The starting design is an 81-residue helical minibinder that lays its second and third helices against a mostly helical patch of its target, an SCP-2 sterol transfer family protein from Gammaproteobacteria. None of the binders here has been made or assayed; all structures and binding effects are predictions.

Target: MAELFSEAWMKDFATHWNAEPELADALSQIGFNSVIGYGFDGDDTPKGVLIVENGKAVGGEAYNGQTMNWDIRASEEQWNKWIAKPPGMMGLGMAFTSRKMKFMVGDYSSMIKDPRMAGPFIKSFSVMGRV

Starting design: NEKDEAREILKILRDIMRDVLFDLVDRLGSKAFQNKSEVEDMLDMMDEFFEEDVEKGMDSEEIIEDFFRFFEFVLELFLSN

Structure prediction before any mutation:
Amino acid sequence: MAELFSEAWMKDFATHWNAEPELADALSQIGFNSVIGYGFDGDDTPKGVLIVENGKAVGGEAYNGQTMNWDIRASEEQWNKWIAKPPGMMGLGMAFTSRKMKFMVGDYSSMIKDPRMAGPFIKSFSVMGRV
Amino acid sequence: NEKDEAREILKILRDIMRDVLFDLVDRLGSKAFQNKSEVEDMLDMMDEFFEEDVEKGMDSEEIIEDFFRFFEFVLELFLSN
């Protein structure tokens, strides 16, 4: 098993992202383009980056200074809990309001209120558990 | 003790939240919850979440602040279109 958010992990994540219609196909329907950073609390930078074009993951990379639309941080313990038991909307809401999930870039509150964004976002955590 | 006091406060706050959310489901319906059973499922998850914080010795004032932030979040979801 590759180290969480390593380049190898991010490439595998991209494959599983594209295989999930509730994620890739759903986001394609709204033309979603984004560069999404993933990392840990206390680090200066995220560790991995997913590049999404029209809903599809076109690249998974180690972070190397890419300009990001989203940069999501939590403790390694918290990420491992979510990977073992994927959260729903309320679980993520609790994590956000208690600062166990942080957005260094991106507006979580506005995103989660848009059903076209919230559903795929939640689903991405299920997909992380497949990697 | 402090942990038991935190648990007692959380139990009271949980009951208040349940009553508010049940009333909202009855009066308005909800995009966030299909029925009261889903509200109860969420509250049970919340109990486990905060019990973990209590067991780890997290400051009770911080736990209570986090509760109210979460309650506000749930209310915003309930009332958004």

Binder residues F33, M42, M45, M46, F49, F70, F73 and L77 cover a nonpolar stretch of the target running from M89 to M94. Around it, the binder's E52, D53, K56 and E76 form salt bridges with target K81, K100, E77 and K113, respectively, and its E62 and D66 pair with target R99. Each variant is built on and compared with the reference, the best design so far.

## Variant 1: M45E/D66N

M45E/D66N is a far better predicted binder and becomes the reference. In helix 2, M45 lies against target M90, G91 and M94, whereas E45 keeps only M94. In helix 3, N66 still meets target S98 but gives up the salt bridge to R99. Binder F49 also gains contact with target A95. These changes do not readily explain so large a gain, and neither substitution can be credited alone.

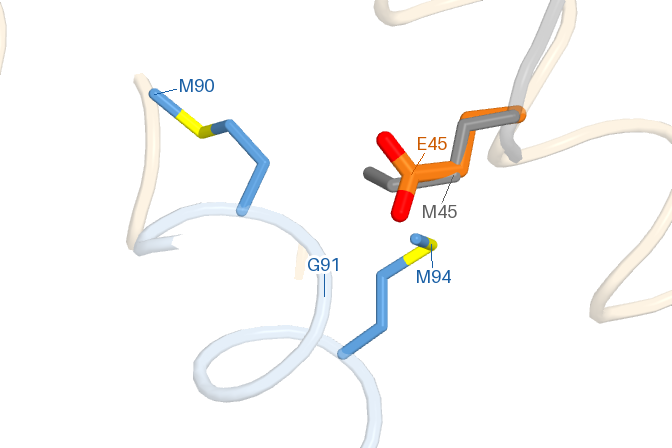
M45E beside target M90, G91 and M94, with the old side chain in gray, the new one in orange and target residues in blue. Each close-up shows one of several predicted models, with close polar atoms joined by dashes; some don't hold up in repeat predictions, and the text doesn't count them.

## Variant 2: F50N/F73V

F50N/F73V ranks far lower. In the reference, F50 in helix 2 only grazes target S98, while F73 in helix 3 covers target G93 and T97. The variant cannot be placed reliably on the target. Removing the rings may cost interface packing, binder stability or both.

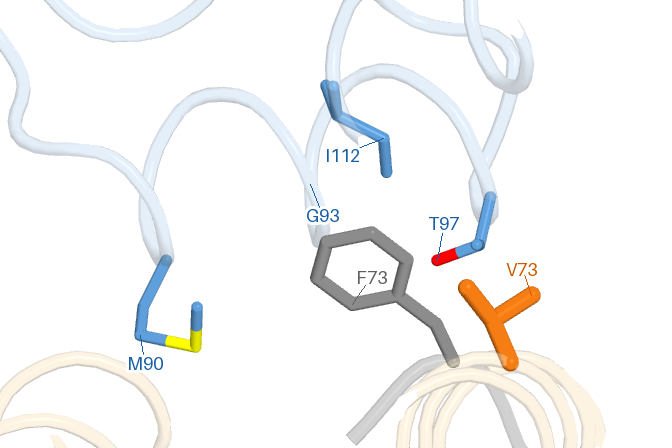
F73V with target M90, G93, T97 and I112.

## Variant 3: Q34R/D59T

Q34R/D59T is predicted to be neutral and is not kept. Both positions lie in binder loops and make no lasting contact with the target before or after, which probably explains why the changes in charge matter little.

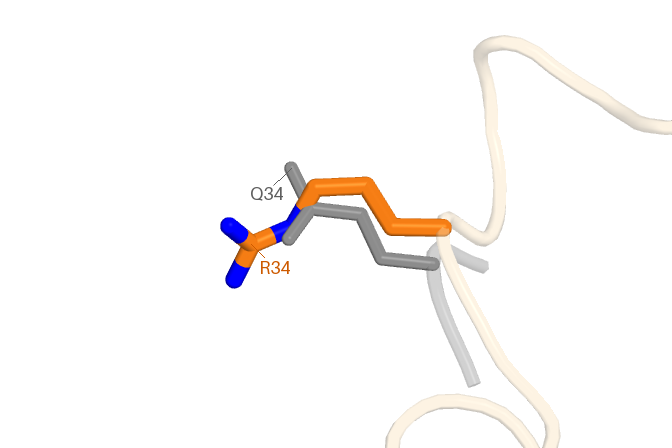
Q34R, with no target residue near enough to draw.

## Variant 4: D53Q

D53Q is expected to hurt binding. This helix 2 residue trades its salt bridge with target K100 for a hydrogen bond to target S98, and binder R69 gains one to the backbone of target T97. The new bonds apparently do not repay the loss of the charge pair.

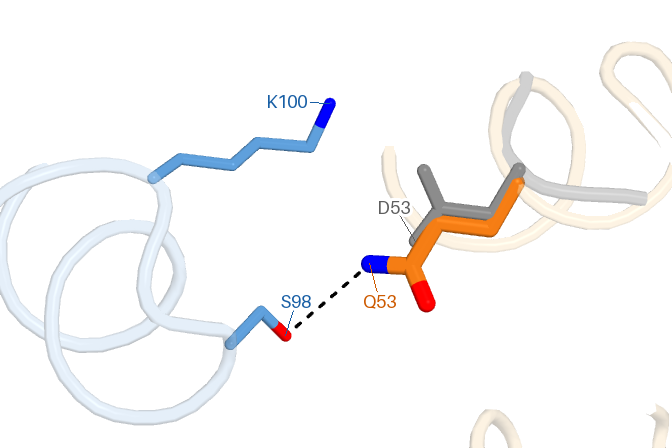
D53Q near target S98 and K100.

## Variant 5: Q34I/D59T

Q34I/D59T ranks about level with the reference, which stays. Neither loop position engages the target in either design. Like arginine before it, isoleucine at binder position 34 seems to have no partner within reach.

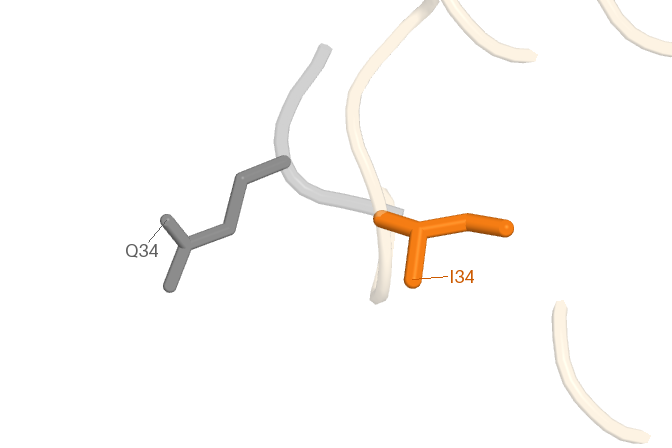
Q34I, with the old binder laid onto the new pose and no target residue close enough to show.

## Variant 6: F33Y/F70A

F33Y/F70A is predicted to be strongly deleterious. In the reference, the binder's loop residue F33 rests on target M90, and F70 in helix 3 spans target M90, G93 and M94. No dependable pose emerges for the variant. Cutting a central ring back to a methyl group is a likelier cause than adding a hydroxyl, but the pair does not separate them.

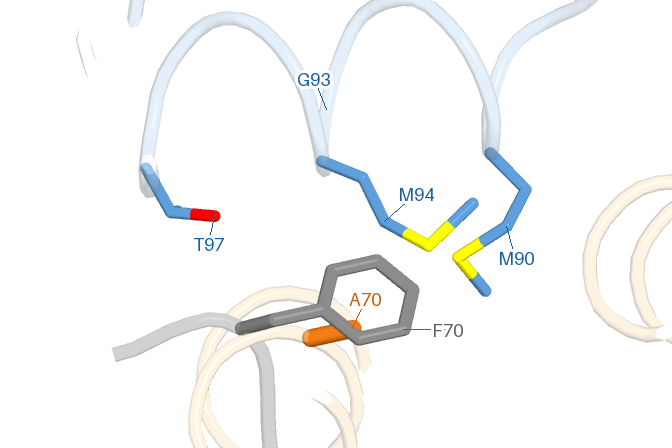
F70A with target M90, G93, M94 and T97.

## Variant 7: D53Q/N66L

With D53Q/N66L, the design is predicted to bind much worse. Binder Q53 only brushes target K100, formerly a salt bridge partner, while L66 adds target T97 to the existing S98 contact. Binder K56 loses its bridge to target E77 and approaches the like-charged K100. The binder's F49 leaves target A95, although its E45 gains a hydrogen bond to the backbone of target G91. Since D53Q alone costs less, leucine probably adds to the harm, perhaps by shifting how helix 2 sits.

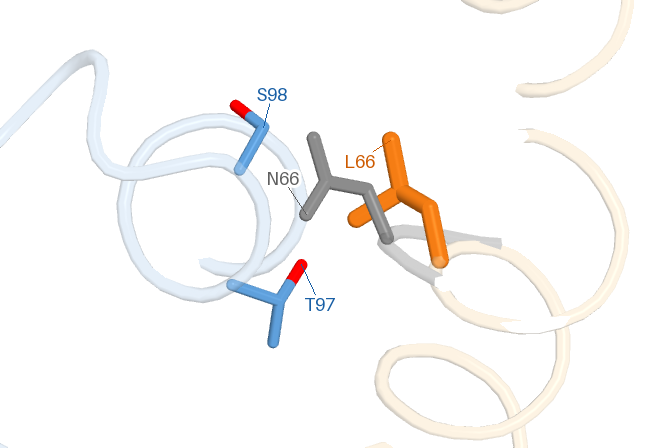
N66L beside target T97 and S98.

## Variant 8: E45N/M46W

E45N/M46W makes a far poorer predicted binder. Both helix 2 residues press on target M94 in the reference. Afterwards W46 hardly reaches it, N45 only skims target K85, and binder K56 is no longer near target K81. Tryptophan may be too bulky for a space that flexible methionine fits, though the change at 45 could also contribute.

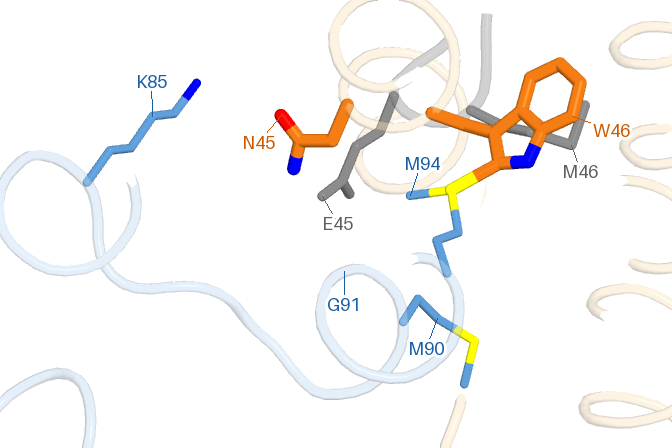
E45N/M46W with target K85, M90, G91 and M94.

## Variant 9: F49D/K56N

F49D/K56N ranks lower. In helix 2, F49 reaches across target M94, A95, S98 and K100, but the short, charged D49 retains only M94. N56 lets go of the target, losing the salt bridge to its E77 along with a possible repulsion from its K81. Lost packing and lost charge pairing are both plausible causes.

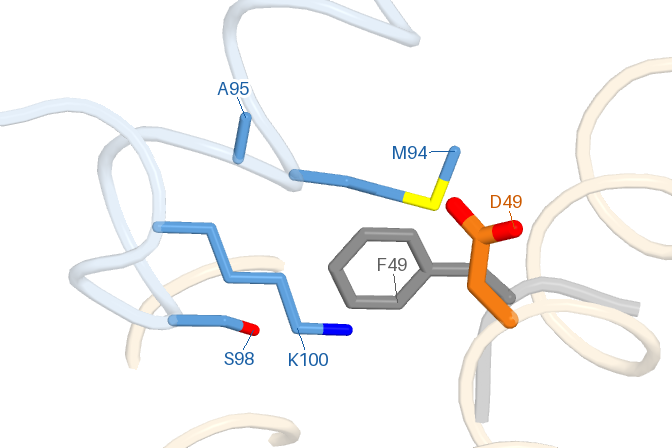
F49D near target M94, A95, S98 and K100.

## Variant 10: F73W

F73W leaves predicted binding about the same and is not carried forward. Tryptophan keeps the phenylalanine's contacts with target G93 and T97 and extends to M89, M90 and I112. There appears to be room for a larger ring, but the wider contact brings no clear benefit.

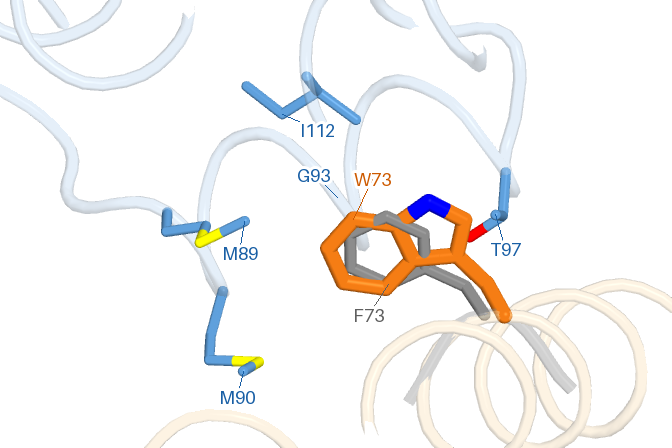
F73W among target M89, M90, G93, T97 and I112.

## Variant 11: F70V

On its own, F70V is expected to hurt binding greatly. Valine holds on to target M94 but loses M90 and G93, and binder E76 loses its salt bridge to target K113. Glycine has no side chain, so target G93 probably leaves a shallow hollow that a flat ring can fill and a short, branched residue cannot.

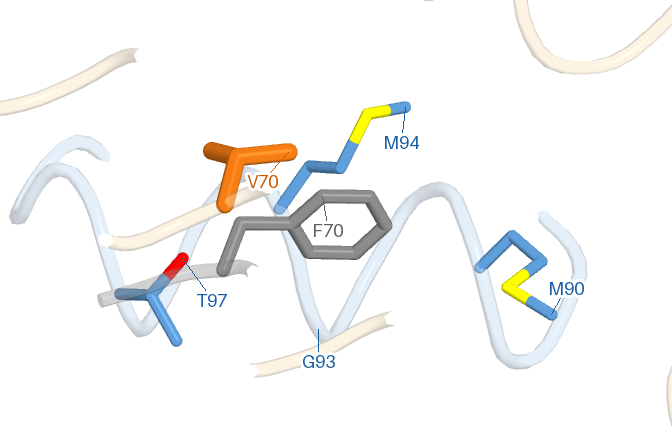
F70V facing target M90, G93, M94 and T97.

## Variant 12: I12E

The predicted effect of I12E is neutral, so the reference stands. This helix 1 position has no persistent target contact as either residue. Binder F73 loses touch with target T97, apparently at little cost.

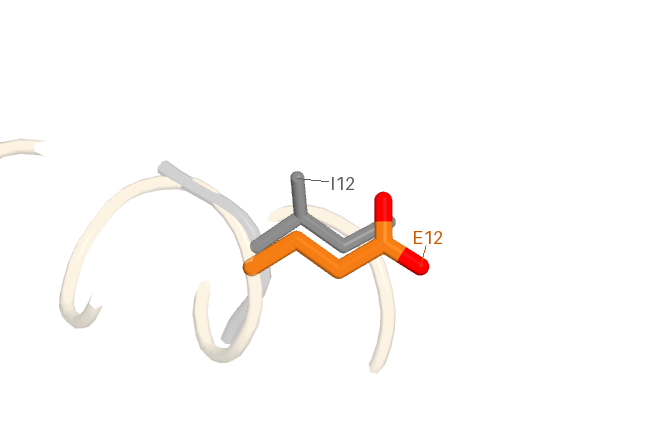
I12E, with no target residue close enough to appear.

## Variant 13: N66E

N66E ranks far below the reference. Glutamate meets target S98 as asparagine does, but binder F70 loses contact with target M90, and the restored negative charge does not restore the bridge to target R99. Together with the leucine variant, this suggests that a larger side chain at 66 disturbs packing elsewhere.

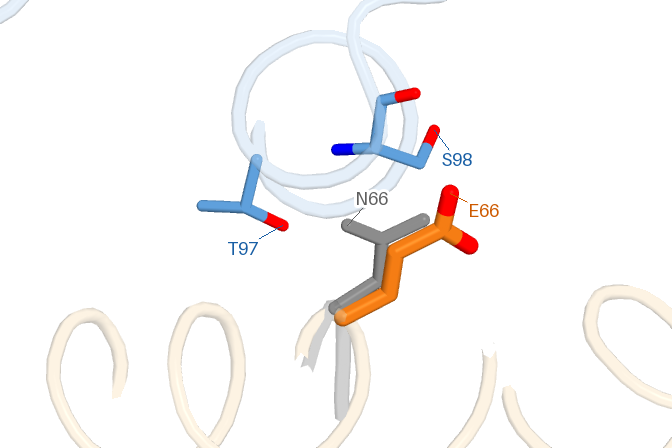
N66E next to target T97 and S98.

## Variant 14: F70M

F70M is a much poorer predicted binder. The ring that covers target M90, G93 and M94 is gone, and the pose is too uncertain to assign new contacts. Methionine is sizeable and nonpolar, so the position seems to need phenylalanine's flat, rigid shape as well as its hydrophobicity.

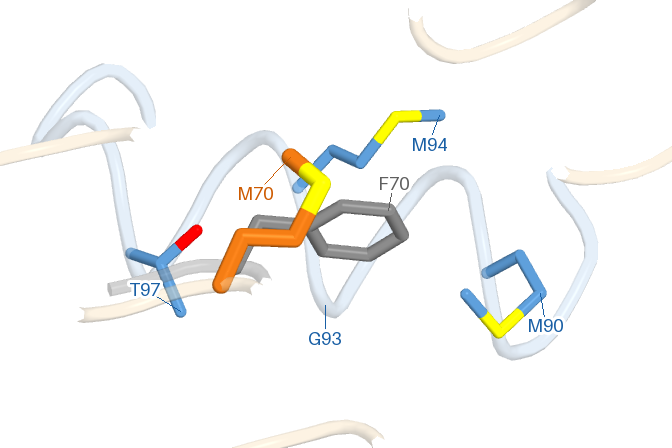
F70M with target M90, G93, M94 and T97.

## Variant 15: F70Q/L77M

Predicted binding is far worse with F70Q/L77M. In the reference, binder L77 in helix 3 touches target M89, beside the patch under binder F70; the variant has no reliable placement. A polar glutamine at 70 could account for this, given the other substitutions there, and the effect of L77M remains unknown.

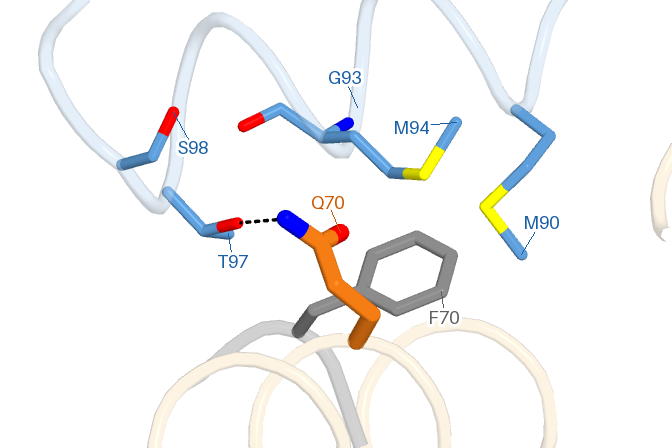
F70Q with target M90, G93, M94, T97 and S98.

## Variant 16: A32L

A32L is predicted to be beneficial and becomes the reference. Alanine in this binder loop makes no steady contact, whereas leucine reaches target M90, joining binder F33, M42 and F70. The longer nonpolar side chain probably buries more of that methionine.

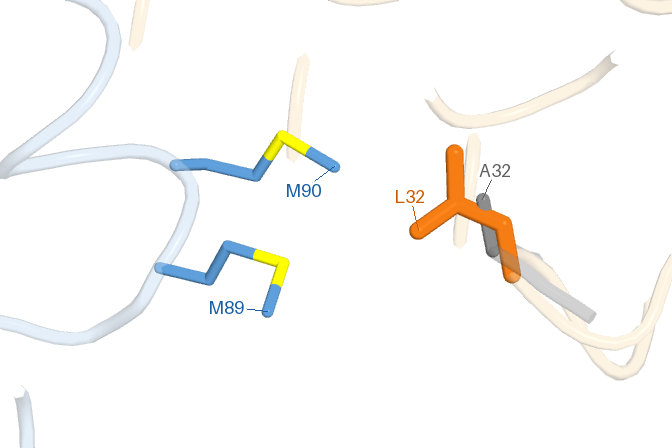
A32L beside target M89 and M90.

## Variant 17: L79F

L79F ranks about the same as the new reference and is not kept. Near the end of helix 3, neither side chain engages the target, so the ring presumably has nothing to add to the interface.

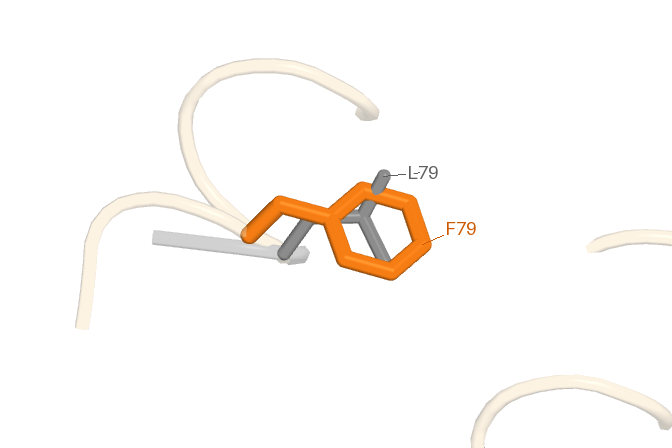
L79F, with no target residue near enough to show.

## What the target favors

The best design overall carries A32L/M45E/D66N. It ranks far higher than the start, and its interface is predicted with confidence.

Final design: NEKDEAREILKILRDIMRDVLFDLVDRLGSKLFQNKSEVEDMLDEMDEFFEEDVEKGMDSEEIIENFFRFFEFVLELFLSN

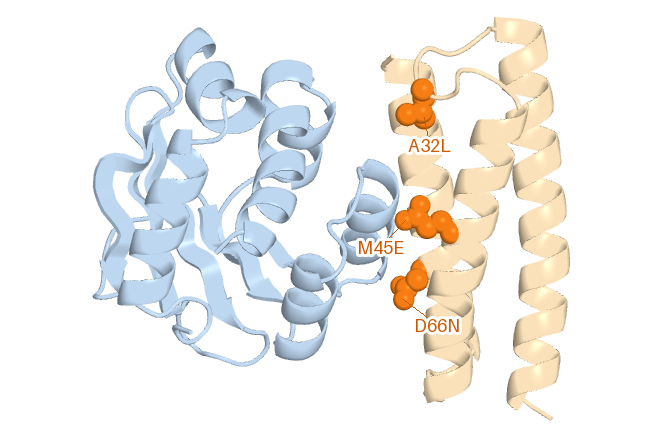
The whole final complex, with the target in pale blue, the binder in pale orange and the side chains changed by A32L/M45E/D66N as orange spheres.

The predictions favor close nonpolar cover of target M90, G93 and M94. Binder F70 is the clearest requirement, since valine or methionine alone brings a large predicted loss. Binder position 73 accepts phenylalanine or tryptophan, and leucine at 32 is expected to help, apparently by reaching target M90. Binder M46 and F49 look worth keeping, although that evidence comes from paired substitutions.

At the polar rim, the predictions favor aspartate at binder position 53, opposite target K100, and the combination of binder E45 and N66. The substitutions tried at binder positions 12, 34, 59 and 79, which lie off the interface, make little difference. The changes to avoid in the binder are removing its interface rings, neutralizing D53, enlarging N66 and, less certainly, putting a bulky ring at 46.